This site posed a mixed chemical problem: exposed aromatic rings needed covering, while the charged side chains and open loop backbone around them needed polar partners. The target was a YcfA family protein from the unclassified Parcubacteria group, possibly just one domain of it, and the binder was an antibody Fv.

Target sequence: MGEYANVKIKKLLNFIKRLVSHNKDLQLVQGGRHNYLVKYPFWSRPFPIPFKQRIVSKFIVKDLKEALVKDNICTEEEFDNEFK

Starting Fv: VH: DVQLQESGPSLVKPSQTLSLTCSVTGDSISSGHWSWIRKFPGNRLEYMGYVGSNGRTYYNPSLKSRISITRDTSKNQYYLDLNSVTTEDTATYYCANAAFDYWGQGTLVTVSA VL: DIVLTQSPATLSVTPGNSVSLSCRASQSIDEALHWYQQKSHESPRLLIKYASELESGIPSRFRGRGRGTRFRLSINSVETEDFGMYFCQQHENRLFTFGGGTKLEIK

Predicted structure:
Amino acid sequence: MGEYANVKIKKLLNFIKRLVSHNKDLQLVQGGRHNYLVKYPFWSRPFPIPFKQRIVSKFIVKDLKEALVKDNICTEEEFDNEFK
Amino acid sequence: DVQLQESGPSLVKPSQTLSLTCSVTGDSISSGHWSWIRKFPGNRLEYMGYVGSNGRTYYNPSLKSRISITRDTSKNQYYLDLNSVTTEDTATYYCANAAFDYWGQGTLVTVSA
Amino acid sequence: DIVLTQSPATLSVTPGNSVSLSCRASQSIDEALHWYQQKSHESPRLLIKYASELESGIPSRFRGRGRGTRFRLSINSVETEDFGMYFCQQHENRLFTFGGGTKLEIK
């Protein structure tokens, strides 16, 4: 059992939607059949979130956290309060 | 609609500090990233840096010892200070939002004795 | 630093004809490239994001292509309002850099 091992896709997407409501430059769009894309202008490419499985890979969750925190889209505490 | 507007002096003497203000309406600067860009005579554009949502900054390494970008969220303004200017700092200065889809009109600053 | 080289420096065209502008990166930047238009006495106007994604409100005669180190901006059937400067800009890293520009002028 590791950090972020049980993050449900629905909960992750709802958190991202809340962030989008507070930051005009953050976007959540559907990229393909099985991916959402999180977009921020300073990122060199969109961040994909697969939604085929109900539980999101802990590695994707950790990488998304790092990207969001690096650009102060959310704090580490805000993210961890939601998912740890 | 987001609007950005640069203001400040049009003439600065060598060795002084160039100080500019960007006033933002239609969006809060408390979130996002807020940039300064300049355009030299001859149409060369240079990214100068930004201030982010928590006040953290990024500066172009070529300017790192001379540049400061700050903000005042209560006034919805952010600022450029460029120290120890020379005539090579003569340029049109722009402020812009994170997505670079909103830019100020630009303000020409001439550095001359 | 990632250097962007634009060519040609100046491109003369009769309205109604099509043109293609080039931007070359000194290293691979995948699709992390924007295109801007700047007319005299105006601020830059974002045209294309991520090499090929048209910005909202930009006419469909503008088209971006490219990946890696070679990028092109095409303008199909140039209109009189299209004359001005065109810049590419990379966003692969935080030190954003711009190309030297292409001036599009009436022939």

HC and LC mark the binder's heavy and light chains, each numbered sequentially; residues without either prefix are the target's. Plausible as they may look, all the structures and binding effects were computed, never measured.

## Mutant 1: LC 32

The first substitution was A to N at position 32 in LC CDR1, where the alanine rested against S44. It was predicted to make the Fv bind far worse. No reliable complex emerged, so one could only infer that a larger, polar amide fitted poorly against this loop.

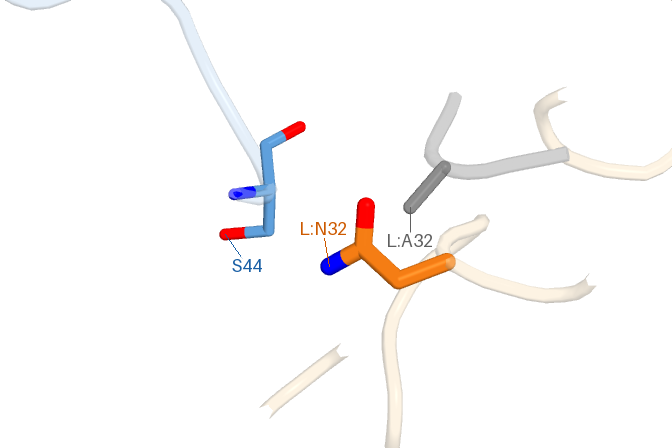
LC A to N at position 32 beside S44, with the old side chain gray, the new one orange and the target blue. Throughout, dashed lines are the polar contacts of just the one model drawn; the text follows the consensus of the predictions, so the two can differ.

## Mutant 2: LC 32 again

The same alanine beside S44 was changed, A to R at position 32. Introducing arginine sharply lowered predicted binding, again without a trustworthy structure. Bulk may have been the shared problem, with a positive charge near R45 a possible extra cost.

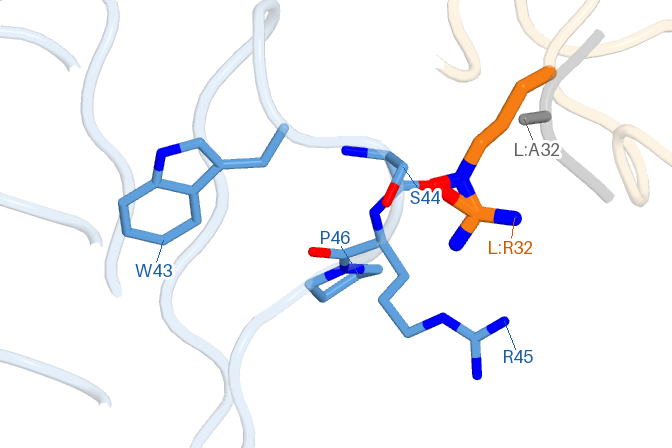
LC A to R at position 32, with W43, S44, R45 and P46.

## Mutant 3: HC 53 and 99

This paired S to Y at position 53 in HC CDR2 with A to W at position 99 in HC CDR3. The serine had hydrogen-bonded to the N72 backbone, and the alanine had touched P41. The pair was computed to be affinity-enhancing and became the running best.

HC Y53 kept the backbone bond and reached N23. HC W99 spread across Q27, K39, Y40 and P41 and hydrogen-bonded to the D25 backbone. Nearby, HC H33 left D71 and bonded to D25, while HC R56 took over from HC N54 against N72. Broader aromatic coverage probably helped, though neither substitution was tested alone.

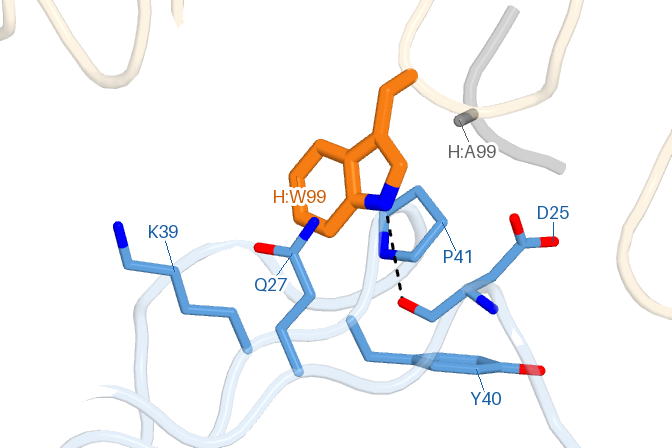
HC A to W at position 99, with D25, Q27, K39, Y40 and P41.

## Mutant 4: LC 94

Next came R to S at position 94 in LC CDR3. The arginine had lain against F42 and formed a salt bridge with D71. This made the binder's predicted binding far weaker. Serine held no lasting contact, apparently too short to cover the ring and lacking the charge to pair with the acid.

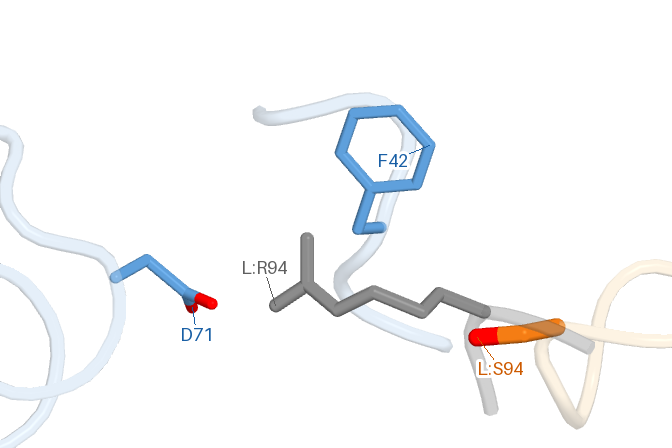
LC R to S at position 94, with F42 and D71.

## Mutant 5: LC 32 and 94

The LC received A to Y at position 32, beside S44, and R to G at position 94, the partner of F42 and D71. Introducing both greatly lowered modelled binding.

LC Y32 lay against S44 and R45 and hydrogen-bonded to the latter, and LC H91 reached F42. However, LC G94 only grazed F42, the bridges to D71 and K39 vanished, and LC D30 stopped packing against R45. Given mutant 4, losing the arginine could have been enough, leaving tyrosine's own effect unclear.

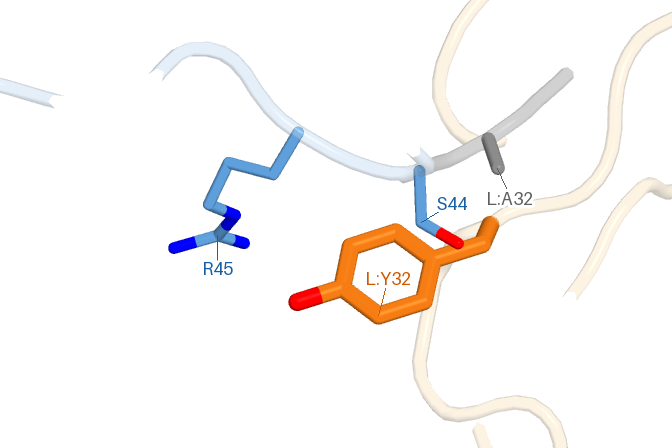
LC A to Y at position 32, with S44 and R45.

## Mutant 6: HC 99 and LC 30

HC W to F at position 99 came with LC D to Y at position 30, in CDR1. The tryptophan had bonded to the D25 backbone and covered the patch around P41; the aspartate had formed a salt bridge with R45. The combination was predicted to be affinity-reducing.

HC F99 kept much of the packing but lost K39 and, having no ring NH, the hydrogen bond. LC Y30 found no stable partner. Either loss could have contributed.

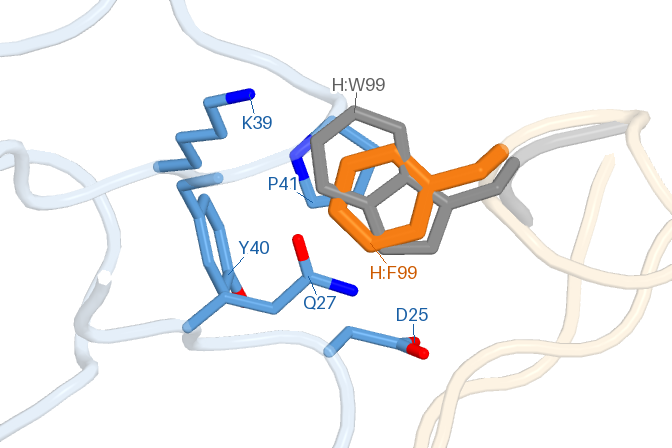
HC W to F at position 99, with D25, Q27, K39, Y40 and P41.

## Mutant 7: HC 56 and 99

The HC took R to Q at position 56, a CDR2 residue resting on N72, and W to R at position 99, which had spanned D25 to P41 across the surface. These made the Fv bind worse in the model.

HC Q56 scarcely reached N72. HC R99 bonded to the K24 backbone and touched Q27 but abandoned K39, Y40 and P41. LC Y50 met K39, though the like-charged LC K49 also drew close to it. A flexible cation was probably a poor stand-in for the broad ring.

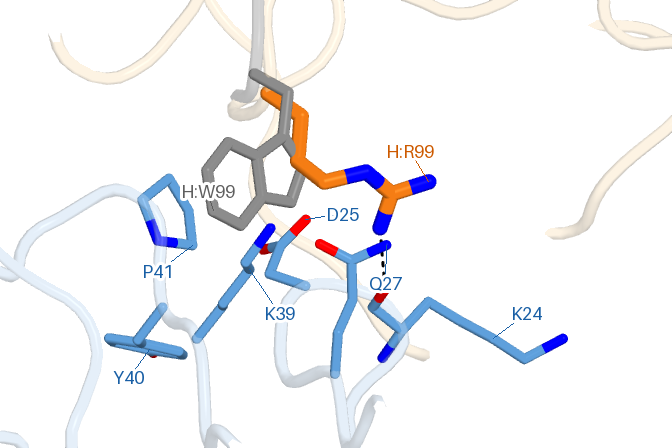
HC W to R at position 99, with K24, D25, Q27, K39, Y40 and P41.

## Mutant 8: HC 32 and LC 50

This combined HC G to V at position 32, in CDR1, with LC Y to F at position 50, in CDR2. The glycine had just brushed D25, and the tyrosine had rested on R45 and P46. Introducing them left predicted binding about the same, and neither was kept.

HC V32 contacted N23 and D25, with a backbone hydrogen bond to D25, while LC F50 added S44. The tyrosine hydroxyl looked dispensable, unless opposing effects cancelled.

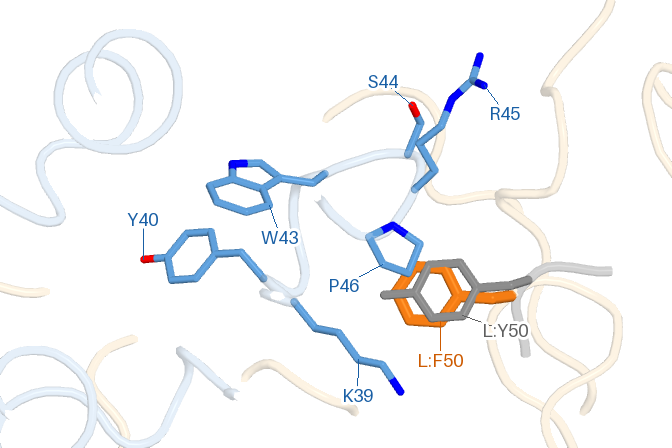
LC Y to F at position 50, with K39, Y40 and the W43 to P46 stretch.

## Mutant 9: HC 99 and LC 96

HC W to V at position 99, over the P41 patch, accompanied LC F to Y at position 96, a CDR3 residue against F42. The pair was computed to be strongly affinity-reducing, and no dependable complex formed. Valine presumably could not span the patch, although an added hydroxyl beside F42 might also have hurt.

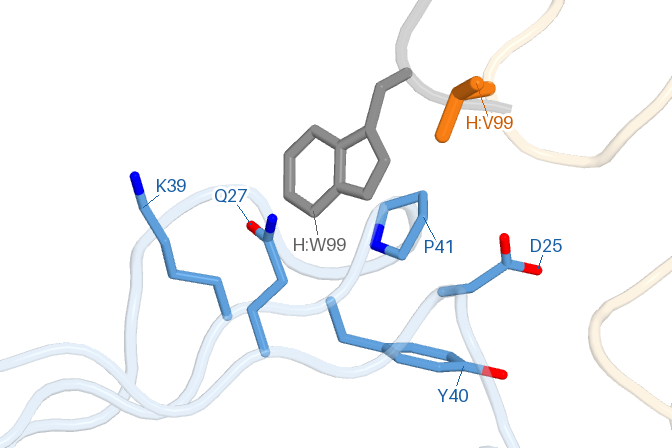
HC W to V at position 99, with D25, Q27, K39, Y40 and P41.

## Mutant 10: HC 33 and LC 32

Here HC H to I at position 33, in CDR1, joined LC A to Y at position 32, next to S44. The histidine had touched F42 and bonded to D25 through both backbone and side chain. The changes were predicted to make the Fv bind much worse, and its placement became uncertain. Isoleucine's side chain could not hydrogen-bond to D25, but the tyrosine was also a suspect.

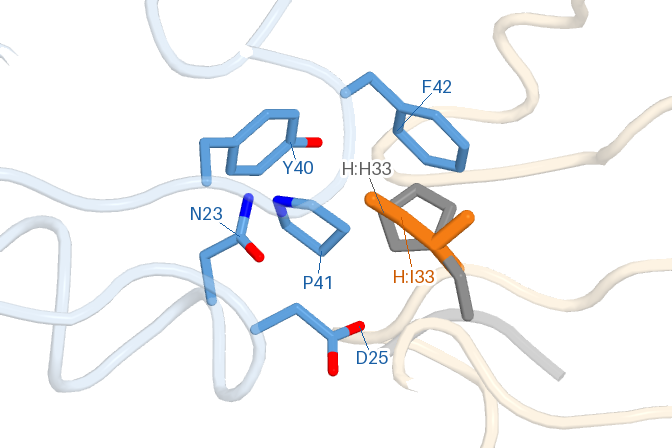
HC H to I at position 33, with N23, D25, Y40, P41 and F42.

## Mutant 11: HC 99 and LC 94

The substitutions were HC W to T at position 99, on the P41 patch, and LC R to L at position 94, beside F42 and D71. Introducing them lowered computed binding steeply, leaving no credible structure. Threonine likely offered too little surface, and leucine could not supply the salt bridge.

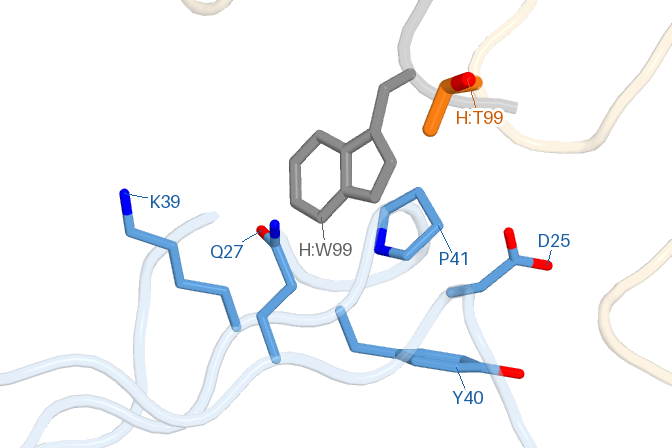
HC W to T at position 99, with D25, Q27, K39, Y40 and P41.

## Mutant 12: HC 31 and 100

The HC received S to R at position 31, in CDR1, and F to L at position 100, in CDR3. The serine had skimmed H22, N23 and K24; the phenylalanine had no persistent target contact. The pair was predicted to be affinity-enhancing and became the running best.

HC R31 made a backbone-to-backbone hydrogen bond with K24, while HC L100 stayed off the target. LC K49 and LC Y50 approached K39, as in mutant 7. Better seating of CDR1 was plausible, but so was an indirect effect of the leucine.

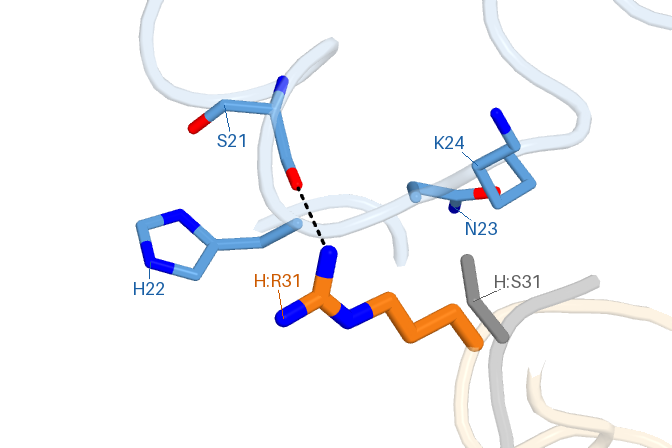
HC S to R at position 31, with S21, H22, N23 and K24.

## Mutant 13: HC 98

This was A to H at position 98 in HC CDR3, where the alanine sat against P41 and F42. It made predicted binding far worse, with no convincing arrangement of the complex. The space probably suited a methyl group and could not take an imidazole.

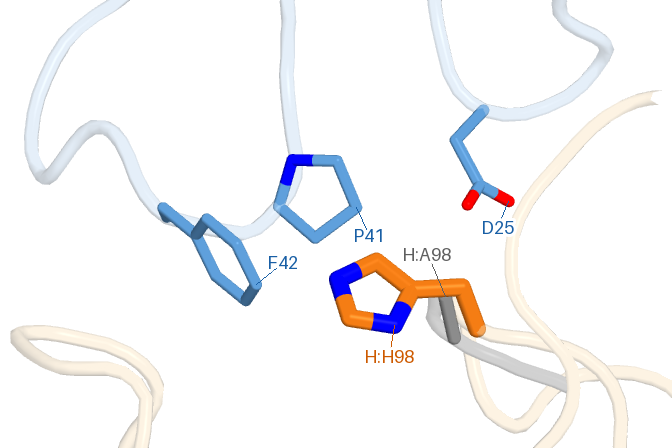
HC A to H at position 98, with D25, P41 and F42.

## Mutant 14: HC 33

The HC histidine that bonded to D25 and touched F42 was changed alone, H to S at position 33. Introducing serine raised predicted binding, giving a new running best.

HC S33 preserved those interactions, and HC Y53 lost its bond to the N72 backbone, so the contacts did not explain the gain. Perhaps a compact hydroxyl satisfied D25 with less crowding.

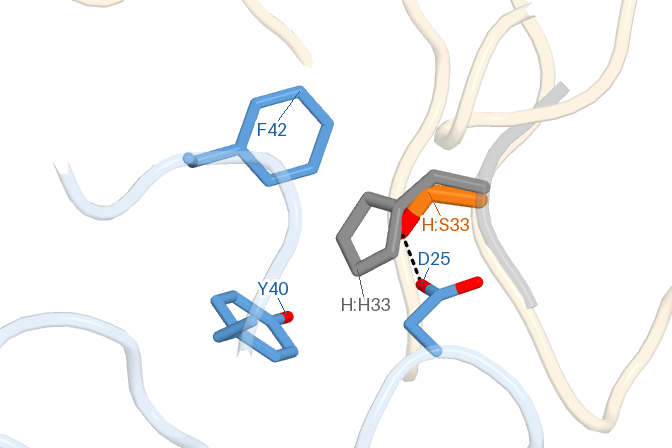
HC H to S at position 33, with D25, Y40 and F42.

## Mutant 15: HC 56

The HC residue resting on N72 went from R to D at position 56. This was computed to be roughly affinity-neutral and was not kept. HC D56 hydrogen-bonded to N72, suggesting that this neutral amide accepted a partner of either charge.

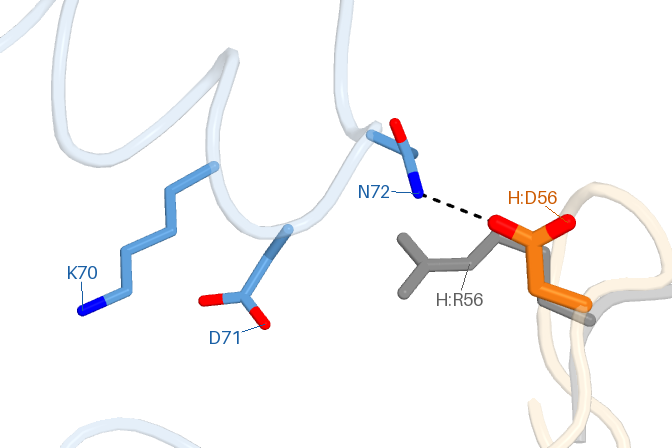
HC R to D at position 56, with K70, D71 and N72.

## What the predictions favored

The overall best was mutant 14, confidently modelled and predicted to bind far better than the start. It carried HC R31, S33, Y53, W99 and L100, with the LC unchanged.

Final Fv: VH: DVQLQESGPSLVKPSQTLSLTCSVTGDSISRGSWSWIRKFPGNRLEYMGYVGYNGRTYYNPSLKSRISITRDTSKNQYYLDLNSVTTEDTATYYCANAWLDYWGQGTLVTVSA VL: DIVLTQSPATLSVTPGNSVSLSCRASQSIDEALHWYQQKSHESPRLLIKYASELESGIPSRFRGRGRGTRFRLSINSVETEDFGMYFCQQHENRLFTFGGGTKLEIK

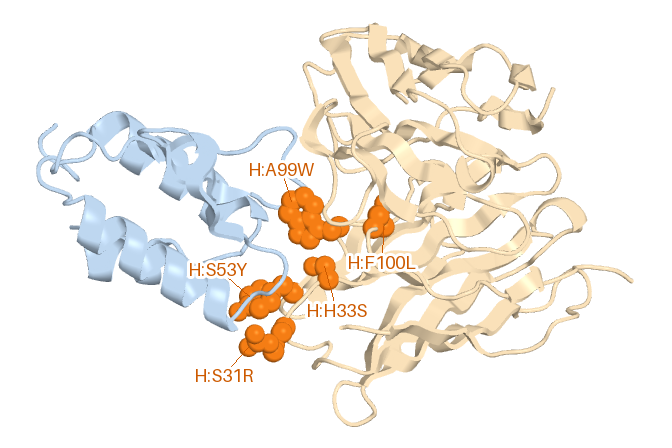
The final complex, with the target pale blue, the binder pale orange and side chains that differ from the start as orange spheres.

The predictions favored enclosing F42 with the rings of HC Y50 and LC F96, a small HC A98, and LC R94, whose long cationic side chain also reached D71. They favored tryptophan at HC 99, covering Q27 and K39 through P41 while bonding to the D25 backbone, although every replacement came with a second substitution.

Along the S21 to D25 stretch, the preferred design offered a small hydrogen-bonding side chain at HC 33, backbone bonds from HC R31 and a ring at HC 53. Acids at HC 27, LC 53 and LC 30 paired with K24, K39 and R45, respectively. HC 56 and the LC Y50 hydroxyl appeared more negotiable.

The changes to avoid, by these predictions, were larger polar side chains at LC 32, extra bulk at HC 98, loss of LC R94 and, less certainly, giving up HC W99.